# Reading a minibinder's interface with an HTH cro/C1-type protein

The target, an HTH cro/C1-type domain-containing protein from Noviherbaspirillum: MTEVATFPNYDPNNLLNALIAHLGLSSDGALSRRLKIARDVLGAIRAGRIQVGGSMLLWIQEATGISVEELRRLMGDRRARYRLSVPVLIPRGAATN

The starting binder, a 92-residue minibinder: DELEEIAEEIDEEIEELYQRMRRLIKKNEPESVVKSIYEAAEYLVKLMDKIAKIDPSPYFIYLLKRMKDVLKLFKRLFKKYLKKKKKKKKNQ

Predicted starting complex, target first:
């Protein structure tokens, strides 16, 4: 079992601010262009209206080279109380509906 | 509220599927195994689409859009794998 330190509270502002600083950017506008994420989406994230989850983290990973694991550390653990951590094996038939 | 939890679980799962696909490709697993992960990702996007049709909230529409964009990343990764596999077959 691996002991990995994570932020105790979810705050995606930590992630966005760290990205701006680490990438040498000047603003949310610059971050928006760099990540190809609409400016109003970034605003919604900062305001807590949109939660940052797997698909967004994956998108950022592919845009920046920073791993999802590291991005989660910067953001904090949104799911500090895991409801269910199930490795989902999607049956082959699931693609048929 | 339950629908939101399901949508967020789907969003988390699509990220895990991508990482699994990368690992299977690195291990040079058979094409059918790698393809099944891509098909699972397509299924998750289809589920998110159904959720957004039930409740077209701005948040669910946002999640659907993000997941469709991510599916493009899966497609790119699979195409890259097929090129690698074709090159390996030629070298043998």
């Amino acid at each position: 079992m691996t002991e990995v330190a994570t932020f105790p509270n979810y705050d995606p502002n930590n992630l966005l601010n760290a990205l701006i600083a680490h990438l040498g950017l000047s603003s949310d506008g610059a971050l928006s262009r760099r990540l190809k994420i609409a400016r109003d989406v970034l605003g919604a994230i900062r305001a807590g209206r949109i939660q940052v989850g797997g698909s967004m983290l994956l998108w950022i990973q592919e845009a920046t080279g920073i791993s999802v694991e590291e991005l989660r550390r910067l953001m904090g653990d949104r799911r500090a109380r895991y409801r269910l951590s199930v490795p989902v094996l999607i049956p082959r038939g699931a693609a048929t509906n | 509220d339950e629908l939101e939890e399901i949508a967020e679980e789907i969003d988390e799962e699509i990220e895990e599927l991508y990482q699994r696909m990368r690992r299977l490709i690195k291990k040079n697993e058979p094409e059918s195994v790698v393809k099944s992960i891509y098909e699972a990702a397509e299924y998750l996007v289809k589920l998110m689409d159904k959720i957004a049709k039930i409740d077209p909230s701005p948040y669910f529409i946002y999640l659907l859009k993000r997941m469709k964009d991510v599916l493009k990343l899966f497609k790119r990764l699979f195409k890259k794998y097929l090129k690698k596999k074709k090159k390996k077959k030629k070298n043998q």

The binder's first and third helices lie against a target surface that includes Ile50, Gly54, Ser55, Leu58, Trp59, Glu62 and Arg72. All structures and binding effects here are computed predictions, not measurements.

Each round makes replacements in the incumbent, the best design so far, and is judged against it. Replacements come in pairs, so explanations are inferences.

## The first helix and the target's loop

Round 1. What do E8K and A40S do to the binder's affinity?

Result: They lower predicted affinity sharply. Binder position 8 only grazes the target's Gln51 before and after, and position 40 makes no steady contact. The pose shifts, and the binder's Tyr18, Gln19 and Leu73 lose contacts, for reasons these local changes leave unclear.

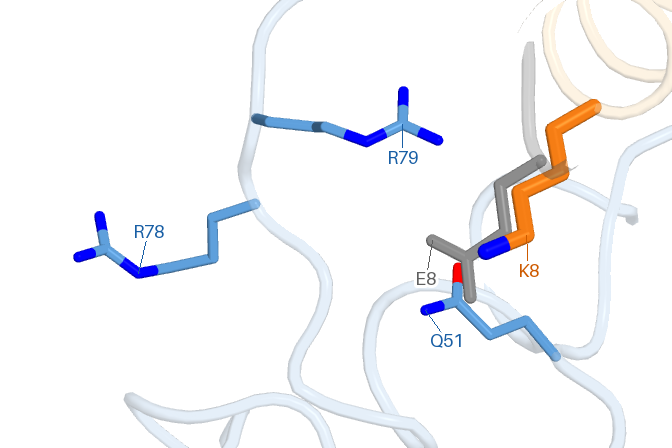
E8K near the target's Gln51, Arg78 and Arg79, with the old side chain gray, the new one orange and target residues blue. Each close-up shows one of several predicted models, with close polar atoms joined by dashes; the text follows the consensus of the predictions, so the two can differ.

Round 2. What would you expect from E15K and R22L?

Result: Expect much weaker binding, with no reliable pose. The binder's Glu15 forms a salt bridge with the target's Arg72, whereas its Arg22 hardly reaches the target. Lysine at 15 would bring like charges together, a plausible cause.

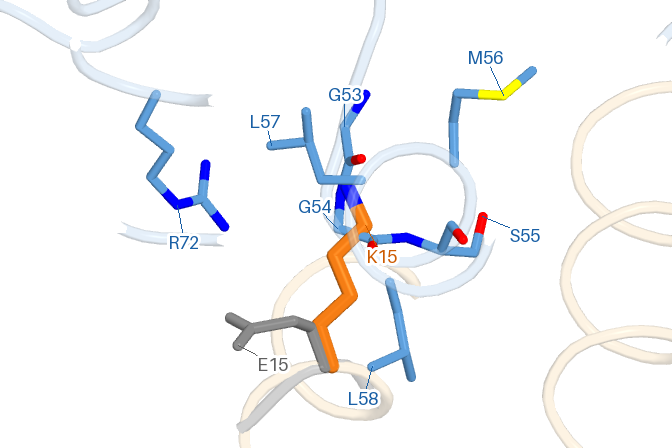
E15K, overlaid on the earlier pose, near the target's Gly54, Leu58 and Arg72.

Round 3. Imagine a binder differing from the incumbent only by E8K and P58E. How would it compare?

Result: Predicted affinity is higher, and this becomes the incumbent. In a shifted pose, the binder's Lys8 hydrogen-bonds to the target's Gln51. Where proline made no steady contact, Glu58 rests against the target's Arg49 and Ile50 and forms a salt bridge with that arginine. Since E8K also appears in round 1, the new charge pair is the likelier contributor.

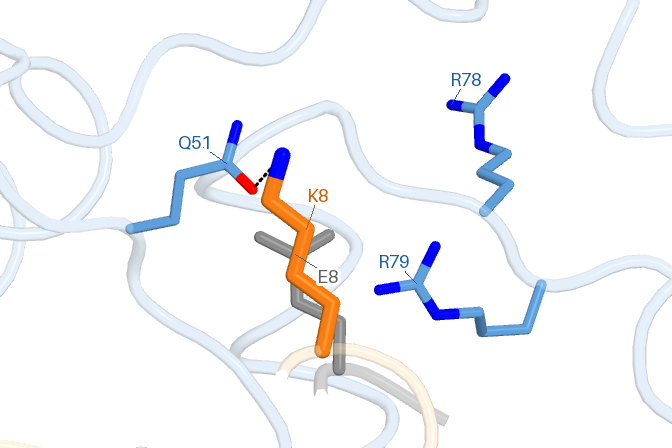
E8K beside the target's Gln51, Arg78 and Arg79.

## The second and third helices

Round 4. True or false: S36M and A40I strengthen binding.

Result: False; predicted binding is far weaker. Neither original second-helix residue touches the target steadily. The binder's Ile40 now reaches the target's Ile90, but the pose moves and the binder's Lys8 and Ile14 lose packing. A new peripheral contact may come at the main site's expense.

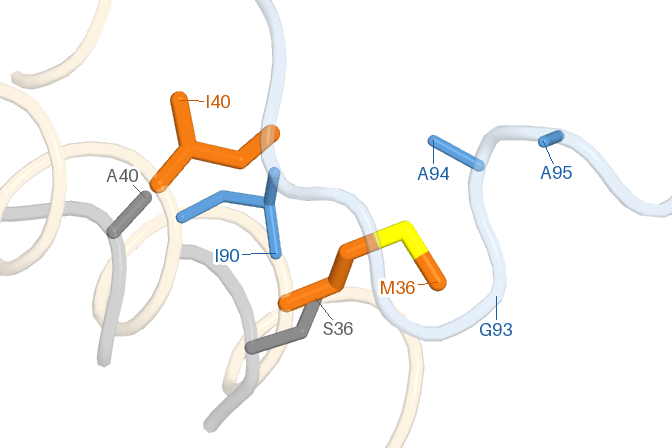
A40I and S36M near the target's Ile90 and Ala94.

Round 5. How do R66W and V70L affect affinity?

Result: They cut predicted affinity steeply. These third-helix residues keep their target partners, Ser55, Met56 and Trp59 for position 66, and Ser55 and Leu58 for position 70. The tryptophan also reaches the target's Ile37. Yet the binder's Ile14 and Leu73 lose contacts, suggesting that extra bulk wedges the surfaces apart.

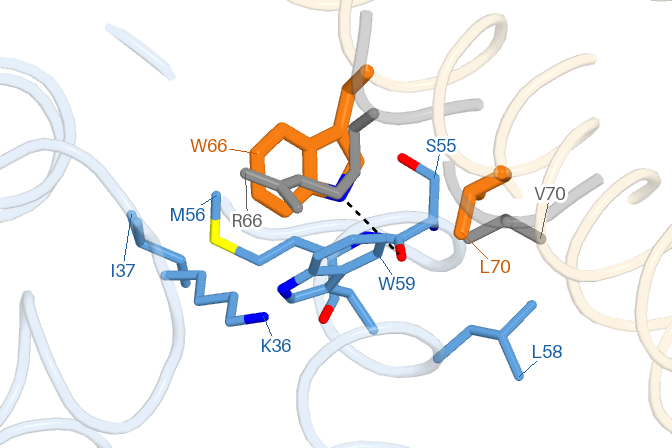
R66W and V70L against the target's Ile37, Ser55, Met56, Leu58 and Trp59.

## Around the target's Gly54 and tail

Round 6. What would you expect with E12S and E13Q?

Result: Expect weaker binding. The binder's Glu12 hydrogen-bonds to the target's Gly54 backbone and pairs with its Arg72 and Arg79. Short, neutral serine does none of this. Position 13 keeps touching the target's Ile90, so position 12 is the likelier cause.

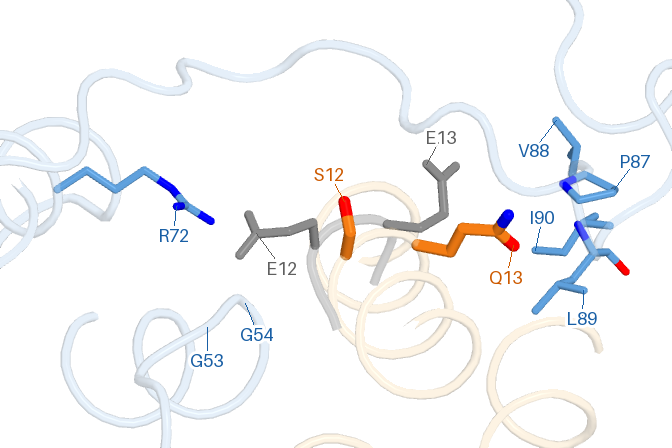
E12S and E13Q near the target's Gly54, Arg72 and Ile90.

Round 7. Imagine the incumbent with only Y43W and L44F added. How would its affinity compare?

Result: It is predicted to be far lower, with no dependable pose. The binder's Tyr43 brushes the target's Leu89 and Pro91, and its Leu44 lies against the target's Ile90. Larger rings might crowd this tail or disturb the binder's own fold.

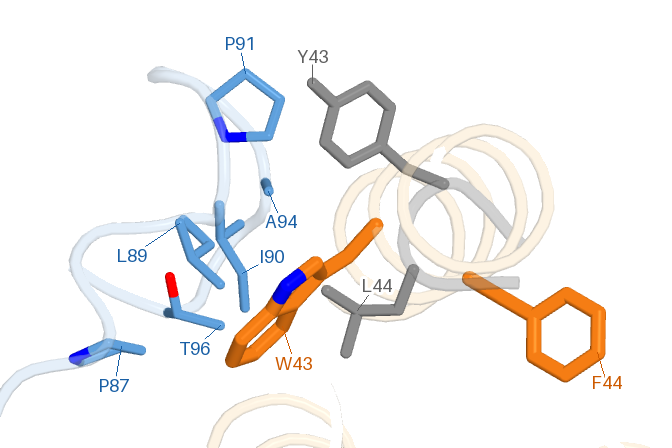
Y43W and L44F, overlaid on the earlier pose, near the target's Leu89, Ile90 and Pro91.

Round 8. True or false: E12D and Y18S strengthen binding.

Result: False; predicted binding falls drastically, and no convincing pose emerges. Aspartate keeps the charge of the binder's Glu12 but may be too short to reach the target's Gly54 and arginines. Serine removes the ring that the binder's Tyr18 sets against the target's Leu58. Either could matter.

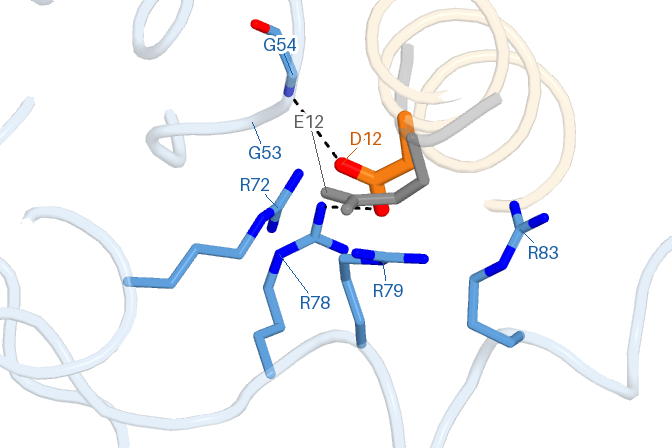
E12D near the target's Gly54, Arg72 and Arg79.

## The target's Trp59 and Glu62

Round 9. What do A40S and R66M do to affinity?

Result: They raise predicted affinity, and both join the incumbent. The binder's Ser40, like alanine, makes no steady contact. Its Met66 covers the target's Ser55, Met56 and Trp59, as arginine did. A flexible, uncharged chain plausibly suits this largely nonpolar patch better than a charge or a bulky ring, though its effect is not isolated.

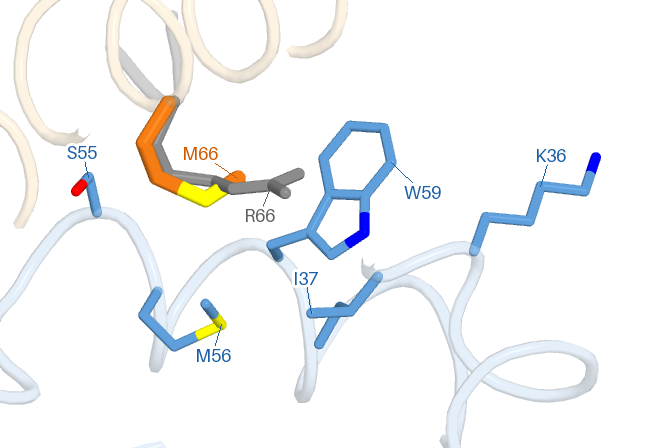
R66M against the target's Ser55, Met56 and Trp59.

Round 10. What would you expect from K8L and L73S?

Result: Binding is likely weaker. The binder's Leu8 touches the target's Gln51 and Arg78 but gives up lysine's hydrogen bond. Its Ser73 trades packing on the target's Trp59 and Glu62 for a hydrogen bond to the latter. The binder's Arg76 gains a salt bridge to that glutamate, while its Glu12 loses a backbone bond. The new contacts apparently fail to repay the losses.

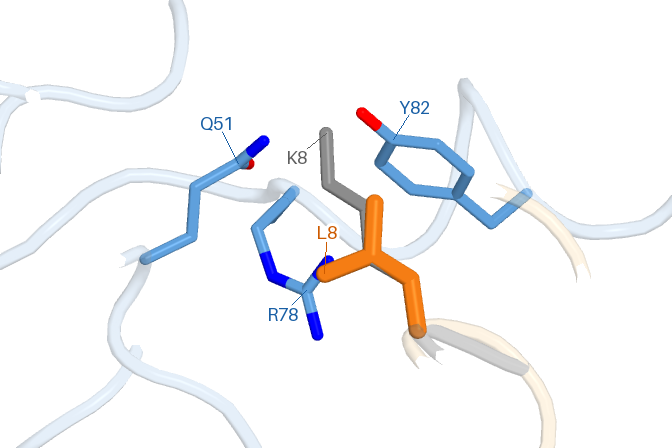
K8L near the target's Gln51, Arg78 and Tyr82, with the old binder overlaid on the new pose.

Round 11. Picture the incumbent changed only by Y18R and L73K. How would it compare?

Result: Predicted affinity is much lower, and the pose is uncertain. The binder's Tyr18 and Leu73 cover the target's Leu58 and Trp59 respectively, and both touch its Glu62, with tyrosine hydrogen-bonding to it. Positive charges might seem attractive beside that glutamate, but probably sacrifice nonpolar packing.

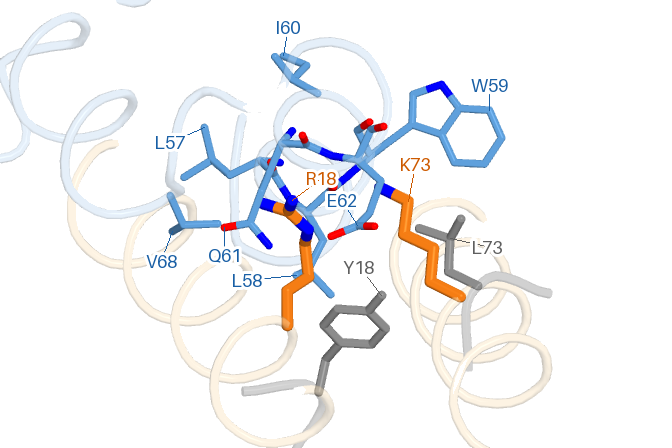
Y18R and L73K, overlaid on the earlier pose, near the target's Leu58, Trp59 and Glu62.

## The target's Ile50 and Ser55

Round 12. True or false: R22L and E58P strengthen binding.

Result: False; modelled binding weakens. Binder position 22 goes from marginal contact to nothing steady. Restoring proline at 58 removes the contacts with the target's Arg49 and Ile50, salt bridge included, and the pose shifts. This supports the reading of round 3.

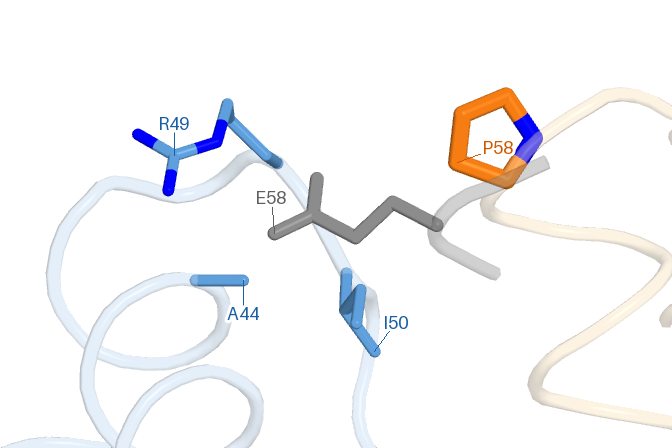
E58P near the target's Ala44, Arg49 and Ile50.

Round 13. What do D11T and R22Y do to affinity?

Result: They lower predicted affinity greatly. The binder's Asp11 sits against the target's Gly53 and hydrogen-bonds to its Gly54 backbone and to Ser55. In the shifted pose, threonine retains only packing and a backbone-to-backbone bond with that serine. The binder's Tyr22 finds no steady partner, so the lost aspartate network is the likelier explanation.

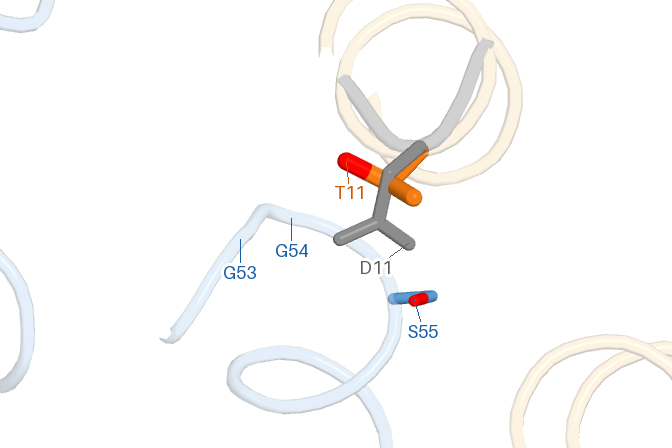
D11T beside the target's Gly53, Gly54 and Ser55, with the old binder overlaid on the new pose.

Round 14. What would you expect with Y62A and L82E?

Result: Expect weaker binding. The binder's Tyr62 spans the target's Val41, Ile50 and Met56, whereas alanine reaches only Ile50. Binder position 82 stays clear of the target, which points to the lost hydrophobic coverage.

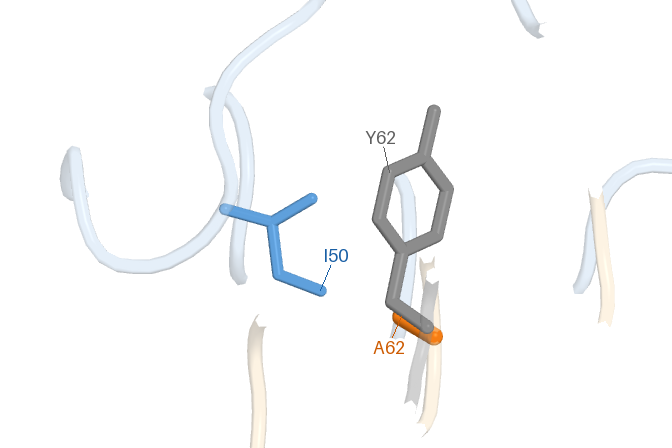
Y62A beside the target's Ile50, with the old binder overlaid on the new pose.

## The target's Gly54 and its neighbours

Round 15. Imagine a version differing only by E15Y and Y59L. How would its affinity compare?

Result: It is predicted to be far lower. The binder's Tyr15 still contacts the target's Gly54, Leu58 and Val68 but cannot form a salt bridge with its Arg72. The binder's Leu59 keeps the target's Ile50 and loses Gln51. A poorly fitting ring at 15, a missing one at 59, or both may be responsible.

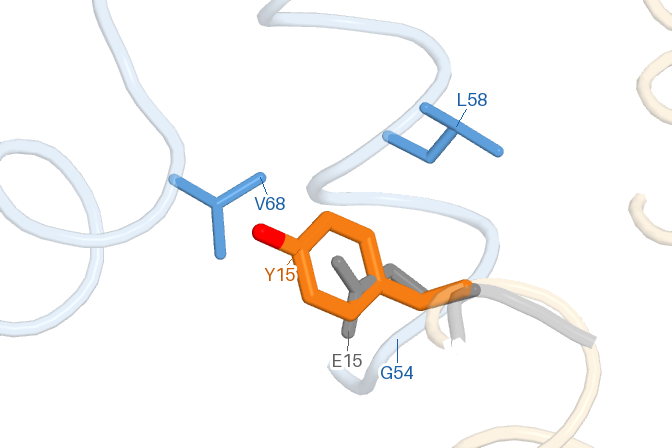
E15Y near the target's Gly54, Leu58 and Val68, with the old binder overlaid on the new pose.

Round 16. True or false: D11H and Y59V strengthen binding.

Result: False; predicted binding is much weaker. The binder's His11 hydrogen-bonds to the target's Ser55 but loses Gly53 and Gly54, and its Val59 loses the target's Gln51. The pose shifts and the binder's Glu58 leaves the target's Arg49. Histidine seems unable to reproduce aspartate's fit, though either replacement could contribute.

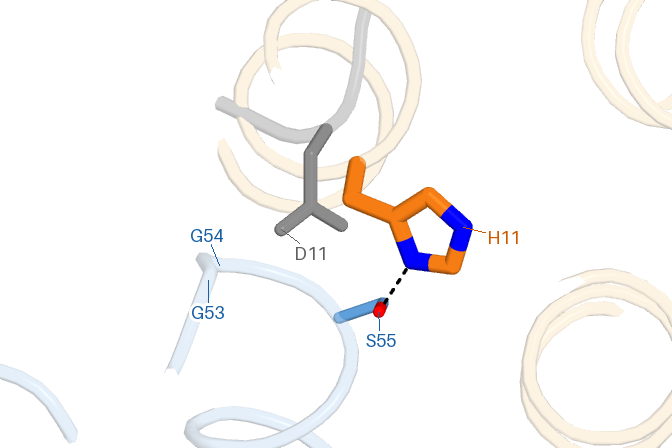
D11H beside the target's Gly53, Gly54 and Ser55.

Round 17. What do E15L and K75E do to affinity?

Result: Nothing meaningful; predicted affinity holds steady, and the incumbent stays. The pose shifts, and binder position 75 remains out of contact. The binder's Leu15 loses the salt bridge to the target's Arg72 but keeps packing on its Gly54, Leu58 and Val68. That bridge therefore looks dispensable, and its loss alone is unlikely to explain round 15.

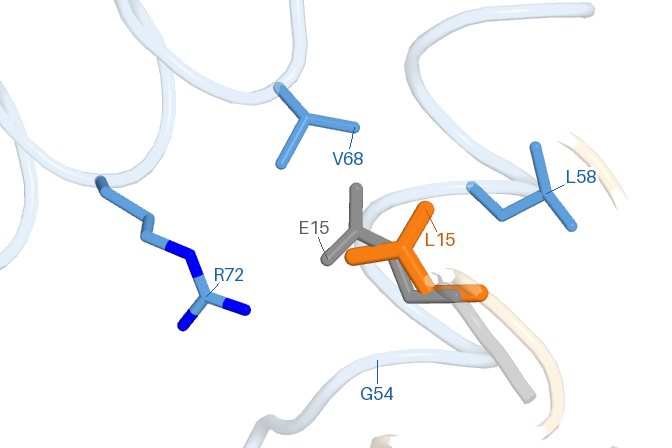
E15L near the target's Gly54, Leu58, Val68 and Arg72.

## The whole interface

The best design comes from round 9 and carries E8K, A40S, P58E and R66M. It is predicted to bind far better than the start, with a confidently modelled interface.

Its sequence: DELEEIAKEIDEEIEELYQRMRRLIKKNEPESVVKSIYESAEYLVKLMDKIAKIDPSEYFIYLLKMMKDVLKLFKRLFKKYLKKKKKKKKNQ

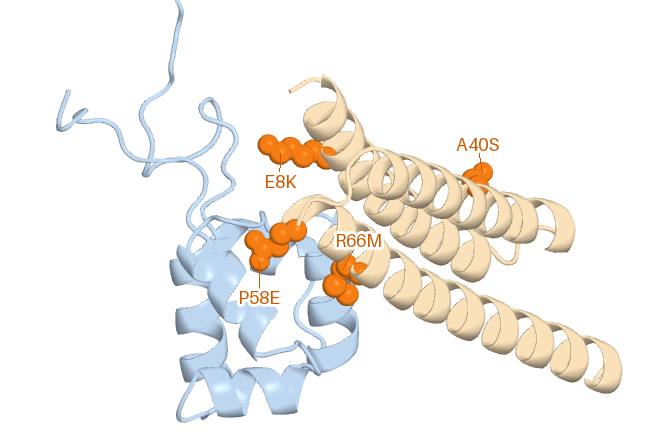
The final complex, with the target pale blue, the binder pale orange and side chains that differ from the start as orange spheres.

The predictions favor acidic binder residues at the polar anchors: Asp11 at the target's Gly54 and Ser55, Glu12 reaching its Gly54 and Arg72, and Glu58 pairing with its Arg49. Binder position 15 accepts glutamate or leucine, while the case for Lys8 is less clear.

They also favor well-fitted nonpolar packing: the binder's Tyr18 on the target's Leu58, Tyr59 and Tyr62 around its Ile50, and Met66 and Leu73 on its Trp59.

With the caution that no replacement is tested alone, the predictions argue against shortening Glu12, replacing Asp11 or those tyrosines, putting lysine or tyrosine at 15, making position 73 polar, and adding bulk at 66 and 70 or along the second helix.